Substitutions in a minibinder against a Marinobacter WYL domain protein

The target is a WYL domain-containing protein from Marinobacter.

Target sequence: MYRDFKTTLELILAVLENDNLTSEQLRERFAGMPDRTFKRHMATARKHGAQMECVADSRGRYTWICRNRRQIETRVRTWVIFERERTLVGESQLDLLHQAL

Starting binder sequence: ERASRREYVRVHRELARAVPARGPGFEEFKRSALATADEIERENPDPDEPLDDLDKMLLGMVLMAAGFGELAPQAGRLTRRQLRRLARAARRR

This is the structural model for those sequences.
Amino acid sequence: MYRDFKTTLELILAVLENDNLTSEQLRERFAGMPDRTFKRHMATARKHGAQMECVADSRGRYTWICRNRRQIETRVRTWVIFERERTLVGESQLDLLHQAL
Amino acid sequence: ERASRREYVRVHRELARAVPARGPGFEEFKRSALATADEIERENPDPDEPLDDLDKMLLGMVLMAAGFGELAPQAGRLTRRQLRRLARAARRR
Repeated sequence: MYRDFKTTLELILAVLENDNLTSEQLRERFAGMPDRTFKRHMATARKHGAQMECVADSRGRYTWICRNRRQIETRVRTWVIFERERTLVGESQLDLLHQAL
Repeated sequence: ERASRREYVRVHRELARAVPARGPGFEEFKRSALATADEIERENPDPDEPLDDLDKMLLGMVLMAAGFGELAPQAGRLTRRQLRRLARAARRR
């Protein structure tokens, strides 16, 4: 079974790198990701320790933040770098790591 | 014997130092992994708390990059004894 954990981490990074995006804006950045798929990725992010929350801003719009941003940001960036440099390890070992998560 | 978070951070740092400097990609990963070890140590007020899933994943990636890929699925479940042996092995590289 394929797991799209890379997309989950990219969603976290998008929340960290952008000022207060709505669910709709985030989904648009990911090729119009369906709402059900988006909610699944946010649940996955929470499962792995990112305190993702959708909160009202001063205008009453609901936007996404990560409450433990300081704890998460460098970890997610390191993962993104690792994924770009796939030649660091064999593909089977990477699959095993993703399964263990 | 249960490993402390401080021991995990130390081993993570030693493993990151052992990542080979084989080009810009490895260099960038190495720098980022070292910075992550510093952040884990700084941001965690309870040094005895176990690693979270992102920390385990990052340790696994550093293990793979440093040539200890067979241990990556066990990241976060390594004993104090295993961590000490791993730190020694990483320093000899």

All structures here are predicted, and every verdict on binding is computed from their interfaces rather than measured.

Q: With the starting binder as the working design, what does alanine in place of Met64, in helix 3, do?

A: It is predicted to be neutral, and Met64 stays. The methionine lies against target Val89, Gln93, Leu94 and Leu97. The mutant yields no reliable pose, so it is unclear how the loss of that side chain is tolerated.

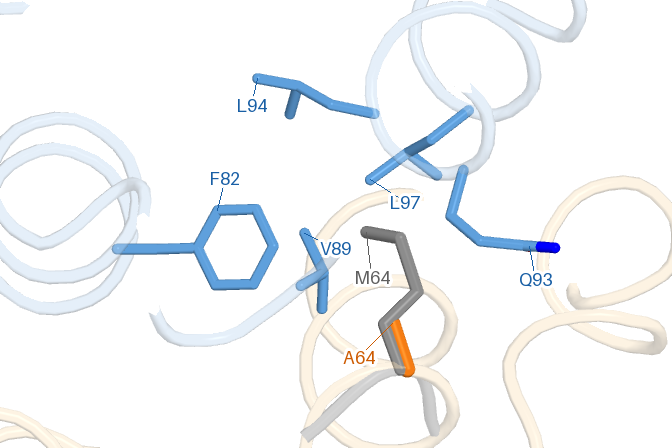
Alanine (orange) in place of binder Met64 (gray), with target Phe82, Val89, Gln93, Leu94 and Leu97 (blue). Dashes in these pictures mark polar contacts in a single prediction; the text counts only contacts that most of the models share.

Q: How does phenylalanine in place of Ser32, in the binder's helix 2, fare?

A: The mutant underperforms in silico and is set aside. Ser32 sits against target Thr78 and hydrogen-bonds to it. Phenylalanine has no hydroxyl and may be too bulky here, though no dependable pose is available to check this.

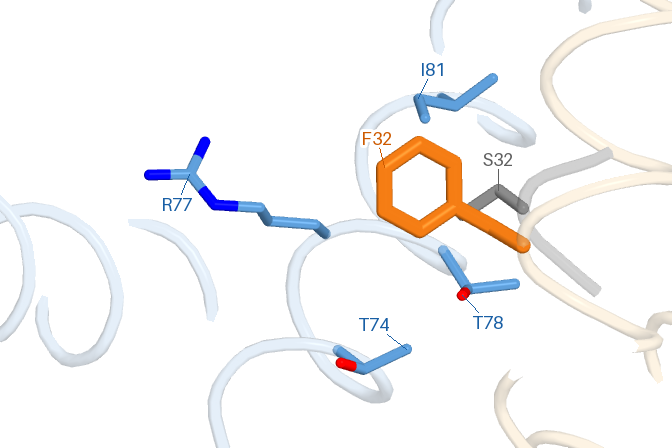
Phenylalanine in place of Ser32, with target Thr74, Arg77, Thr78 and Ile81.

Q: What about aspartate in place of binder Met61, in helix 3?

A: This is predicted to diminish binding, so Met61 remains. Methionine rests against the aromatic rings of target Trp79 and Phe82. The mutant's pose is uncertain, but burying a carboxylate among those rings would probably be costly.

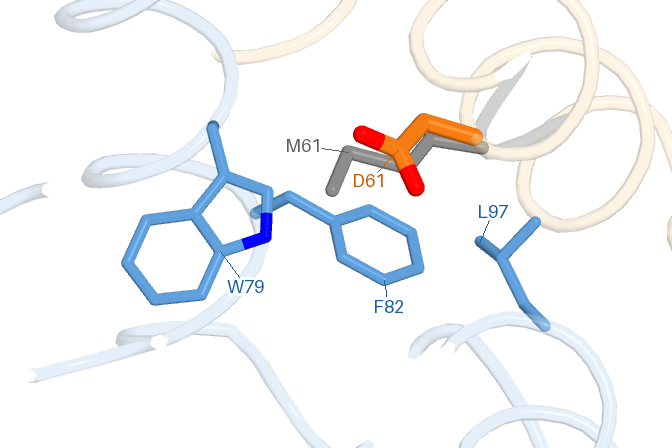
Aspartate in place of Met61, overlaid on the earlier design's pose, with target Trp79, Phe82 and Leu97.

Q: What follows from methionine in place of binder Ala65, a turn along helix 3?

A: It is predicted to boost binding greatly, and the mutant becomes the working design. Alanine has no consistent partner, whereas methionine reaches target Phe82. Covering that ring with a flexible, nonpolar side chain plausibly explains the gain, although other contacts shift too, with binder Asp53 now meeting target Leu101.

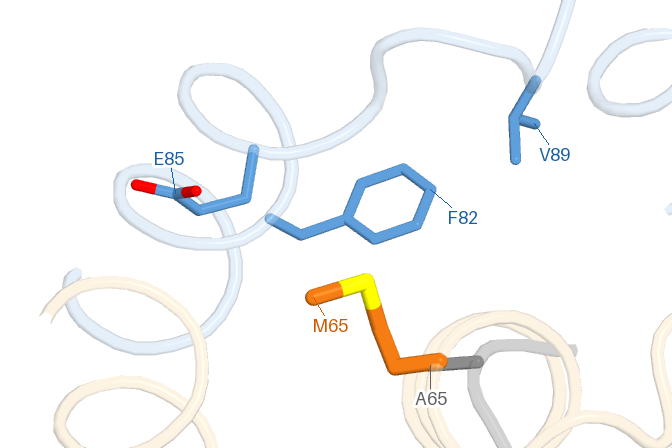
Methionine in place of Ala65, with target Phe82, Glu85 and Val89.

Q: How does serine in place of binder Ala35, in helix 2, compare?

A: It underperforms the working design in silico and is dropped. Both side chains only graze target Thr74, which leaves the result unexplained locally. Elsewhere, binder Ser32 loses its hydrogen bond to the backbone of target Thr78.

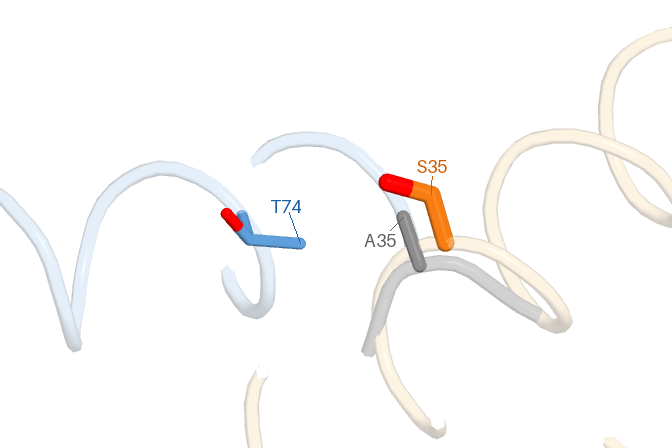
Serine in place of Ala35, with target Thr74.

Q: What happens with tyrosine in place of binder Gly25, also in helix 2?

A: The substitution is predicted to be strongly deleterious, and Gly25 stays. Glycine hardly meets target Ile81 and Glu85. Tyrosine engages both, along with target Phe82 and Leu88, and hydrogen-bonds to the Phe82 backbone. However, binder Ser32 loses its bond to the target Thr78 backbone, and binder Met57 leaves target Tyr2. The ring may win its contacts by shifting the rest of the binder.

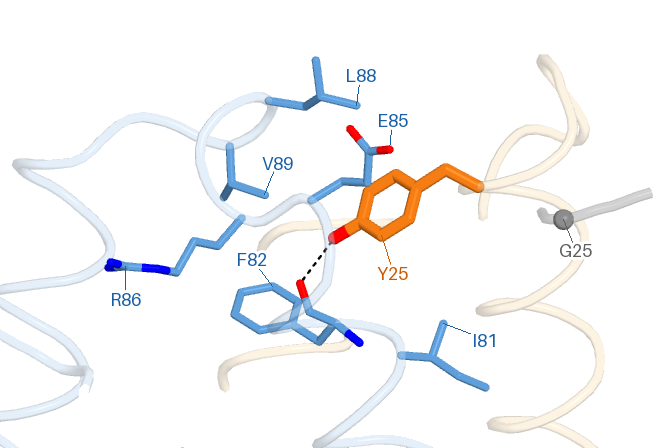
Tyrosine in place of Gly25, with target Ile81, Phe82, Glu85 and Leu88.

Q: What is the effect of valine in place of binder Met57, in helix 3?

A: Predicted binding diminishes sharply, so methionine is retained. It spans target Tyr2, Phe5, Leu97, His98 and Leu101, of which valine keeps only Leu101. A short, branched side chain apparently cannot reach across this largely hydrophobic patch.

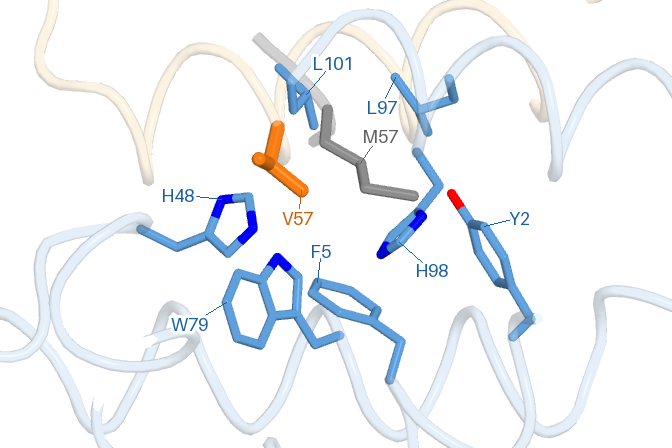
Valine in place of Met57, with target Tyr2, Phe5, Leu97, His98 and Leu101.

Q: And alanine in place of binder Ile40, in helix 2?

A: This mutant underperforms badly in silico and is discarded. Isoleucine only brushes target Arg75, and alanine makes no lasting contact. The salt bridge from binder Glu43 to Arg75 also disappears, as do hydrogen bonds to the target backbone, though binder Asp52 gains a bridge to Arg75. Ile40 may help position helix 2.

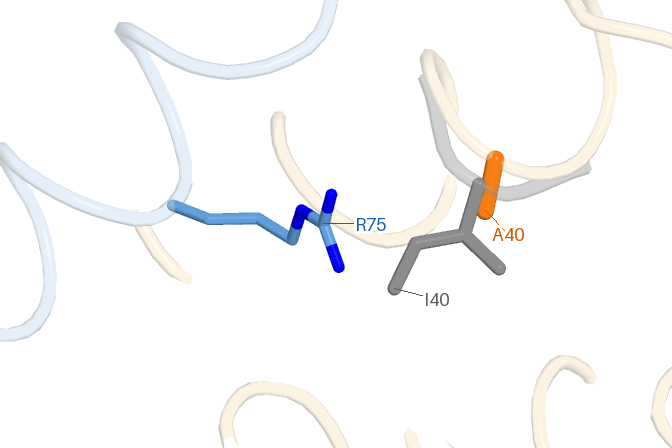
Alanine in place of Ile40, with target Arg75.

Q: How does methionine in place of binder Phe26, in helix 2, fare?

A: It is predicted to be beneficial and joins the working design. Phenylalanine skims target Glu85, while methionine settles against it, perhaps because a flexible chain fits alongside the glutamate more easily than a rigid ring. Binder Glu39 also gains contact with target Gln71.

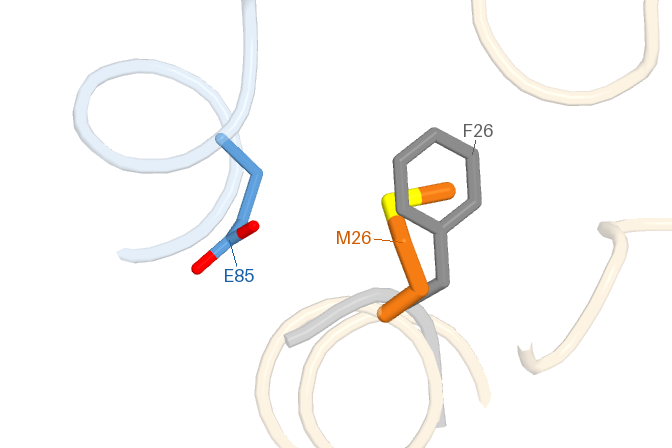
Methionine in place of Phe26, with target Glu85.

Q: What does tyrosine in place of binder Ala33, midway along helix 2, do?

A: It is predicted to diminish binding and is not kept. Tyrosine presses on target Thr78, which alanine scarcely reaches, but contacts with target Gln71, Leu101 and Phe5 are lost elsewhere in the binder. The added bulk may disturb how the helices sit.

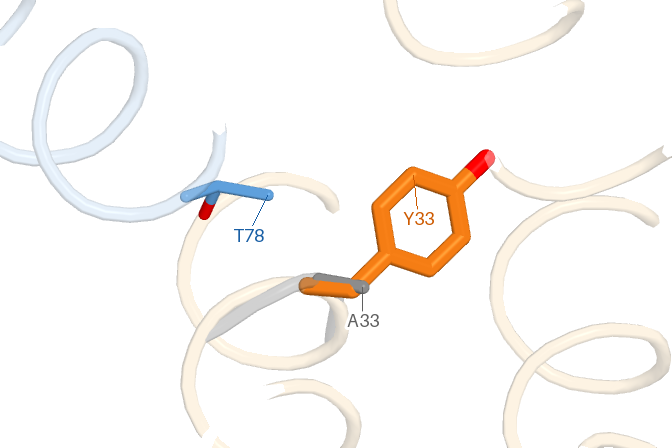
Tyrosine in place of Ala33, with target Thr78.

Q: What comes of aspartate in place of binder Leu58, in helix 3?

A: The predicted effect is strongly deleterious, and Leu58 stays. Leucine nestles among target Arg75, Thr78 and Trp79. Aspartate forms a salt bridge with Arg75 and a hydrogen bond to Trp79, but gives up the close fit against Thr78 and Trp79, while binder Glu43 loses its own bridge to Arg75. The new polar bonds probably cannot repay the cost of burying a charge.

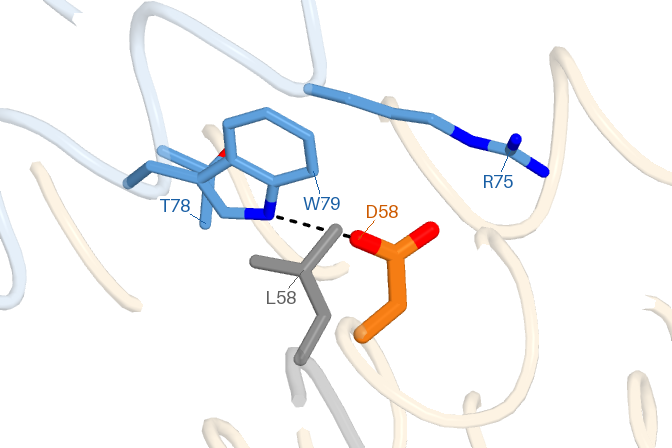
Aspartate in place of Leu58, with target Arg75, Thr78 and Trp79.

Q: Back in helix 2, what about serine in place of binder Ala33?

A: This is predicted to be neutral, so the working design keeps alanine. Either residue makes only glancing contact with target Thr78, and no other contacts change. Set beside the tyrosine mutant, this suggests that size matters more here than polarity.

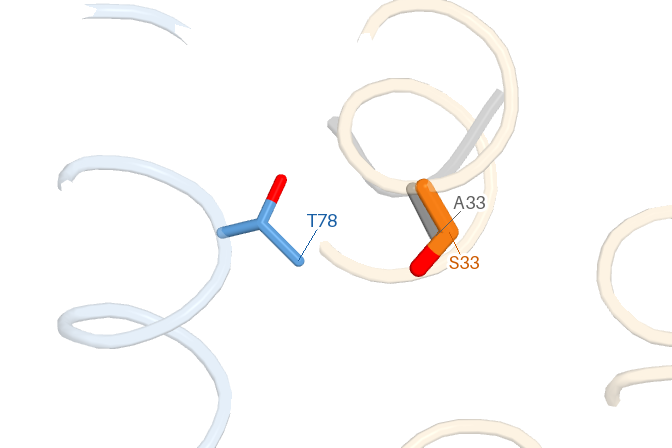
Serine in place of Ala33, with target Thr78.

Q: How does serine in place of binder Asp52, in the loop before helix 3, compare?

A: The mutant outperforms the working design in silico and replaces it. Aspartate lies at the edge of target His48, and serine lightly touches both His48 and target Lys47. Such faint contacts do not explain the gain.

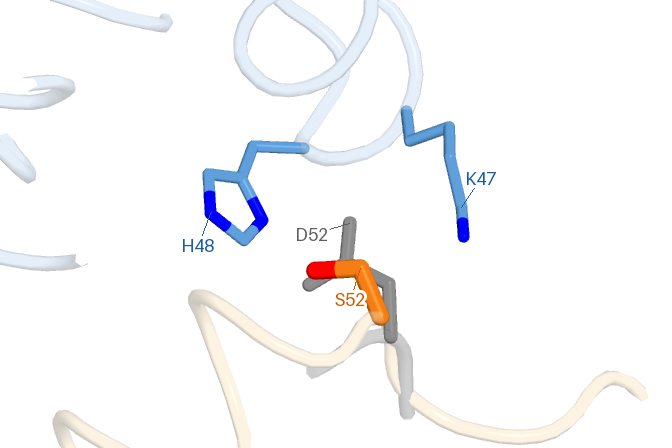
Serine in place of Asp52, with target Lys47 and His48.

Q: What happens with aspartate in place of binder Glu39, in helix 2?

A: Binding is predicted to diminish, and Glu39 is retained. Glutamate lies along target Gln71 and Thr74, and aspartate trades those contacts for a hydrogen bond to Thr74. Since the charge is unchanged, the shorter reach is the likely cause.

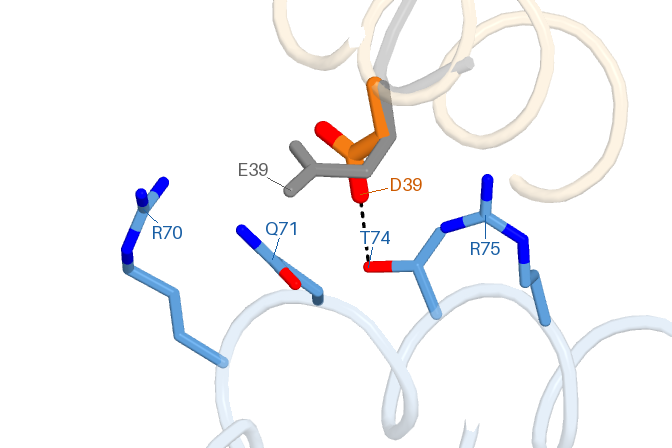
Aspartate in place of Glu39, with target Arg70, Gln71, Thr74 and Arg75.

Q: What is the effect of threonine in place of binder Met64, in helix 3?

A: It underperforms by a wide margin in silico, so Met64 stays. Methionine now touches target Val89, Gln93 and Leu94, while threonine keeps only Val89. Lost reach alone is a doubtful explanation, since alanine is predicted to be neutral in the starting binder, albeit with an uncertain pose. Threonine's polar, branched side chain may suit the helix poorly, or the intervening substitutions may change what this position needs.

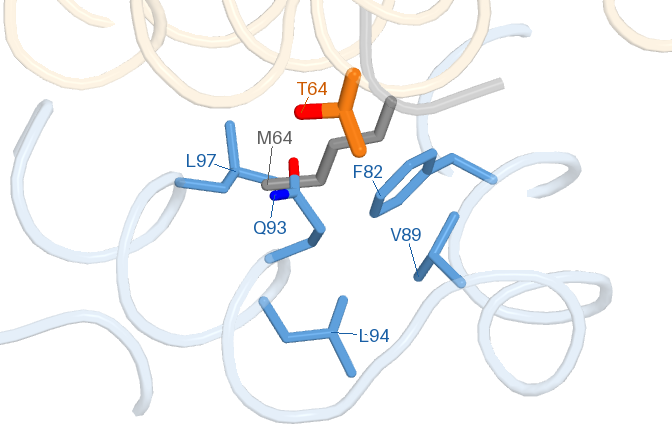
Threonine in place of Met64, with target Phe82, Val89, Gln93, Leu94 and Leu97.

Q: And arginine in place of binder Ala33, in helix 2?

A: It is predicted to be highly deleterious and is left out. Like tyrosine, arginine leans on target Thr78 more than alanine does, and here binder Ser32 loses its hydrogen bond to that residue's backbone. Taken together, the mutants at this position suggest room for only a small side chain.

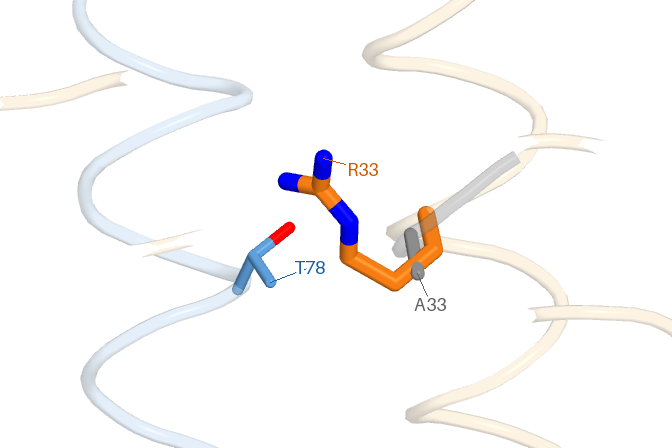
Arginine in place of Ala33, with target Thr78.

Q: How does valine in place of binder Leu58, in helix 3, fare?

A: The substitution is predicted to diminish binding greatly, and leucine remains. Valine still meets target Arg75 and Thr78 but misses Trp79, and binder Leu54 parts from target Phe5 and Leu9. Considering aspartate as well, the site seems to need both nonpolar character and leucine's length.

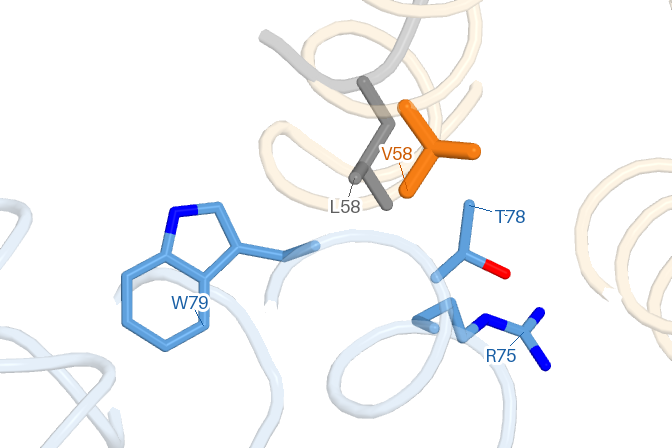
Valine in place of Leu58, with target Arg75, Thr78 and Trp79.

Q: What does glycine in place of binder Ala75, in helix 4, do?

A: The mutant underperforms in silico and is not carried forward. Alanine's marginal contact with target Leu97 vanishes, and binder Met57 loses target Leu97 and Leu101. Glycine may loosen helix 4 and so disturb its neighbours.

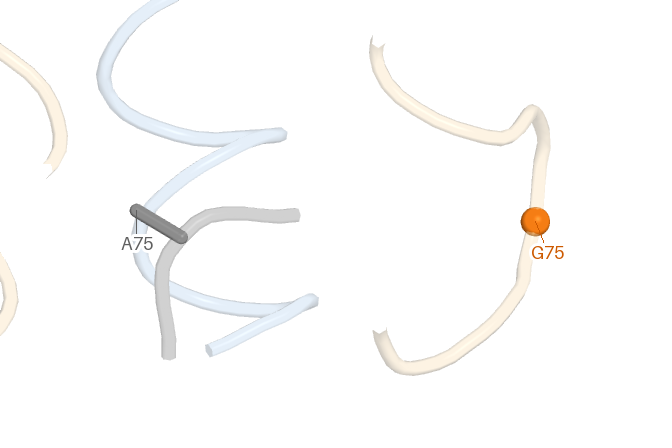
Glycine in place of Ala75, with the earlier binder overlaid on the new pose.

Q: What about glycine in place of binder Ala72, in the same helix?

A: The predicted effect is neutral, and Ala72 stays. Both residues sit just within reach of target Leu97, so the methyl group appears to contribute little. A new contact between binder Met65 and target Arg86 brings no evident benefit.

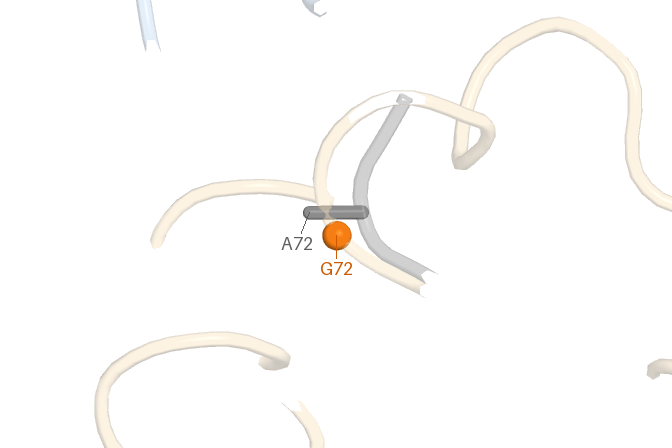
Glycine in place of binder Ala72.

The best design overall carries methionine in place of Ala65, methionine in place of Phe26 and serine in place of Asp52. It far outperforms the starting binder in silico, and its interface is predicted with confidence.

Final binder sequence: ERASRREYVRVHRELARAVPARGPGMEEFKRSALATADEIERENPDPDEPLSDLDKMLLGMVLMMAGFGELAPQAGRLTRRQLRRLARAARRR

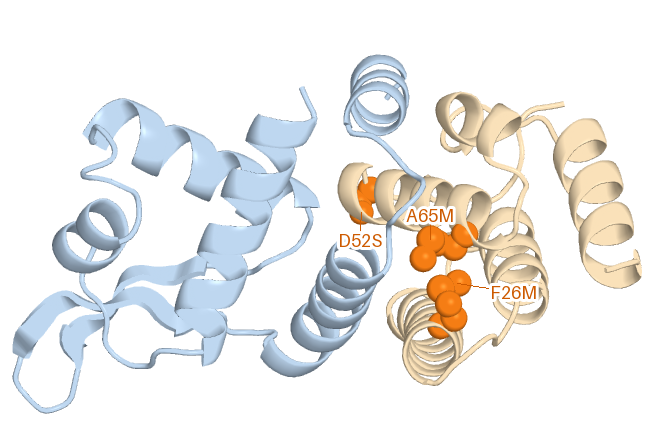
The final complex, with the target pale blue, the binder pale orange and side chains that differ from the start as orange spheres.

Against this target, the predictions favor long, nonpolar side chains along the binder's helix 3. Met57 reaches the patch around target Tyr2, Phe5 and Leu101, Leu58 and Met61 meet target Trp79, and Met61 and Met65 cover target Phe82. Binder Met64 extends this face toward target Val89 and Leu94, though the evidence that its length matters is mixed.

On the binder's helix 2, they favor a small hydrogen-bonding residue, Ser32, against target Thr78, with little bulk at positions 25 and 33 and flexible Met26 beside target Glu85. Glutamate's reach suits binder position 39, and Ile40 and Ala35 are worth keeping despite their faint contacts. Binder Glu43 and Asp55 form modelled salt bridges with target Arg75, while serine is preferred to aspartate at binder loop position 52.

The predictions argue against aspartate or short, branched residues on the binder's hydrophobic face, glycine at its position 75, and large side chains that gain local contacts at the expense of the wider interface.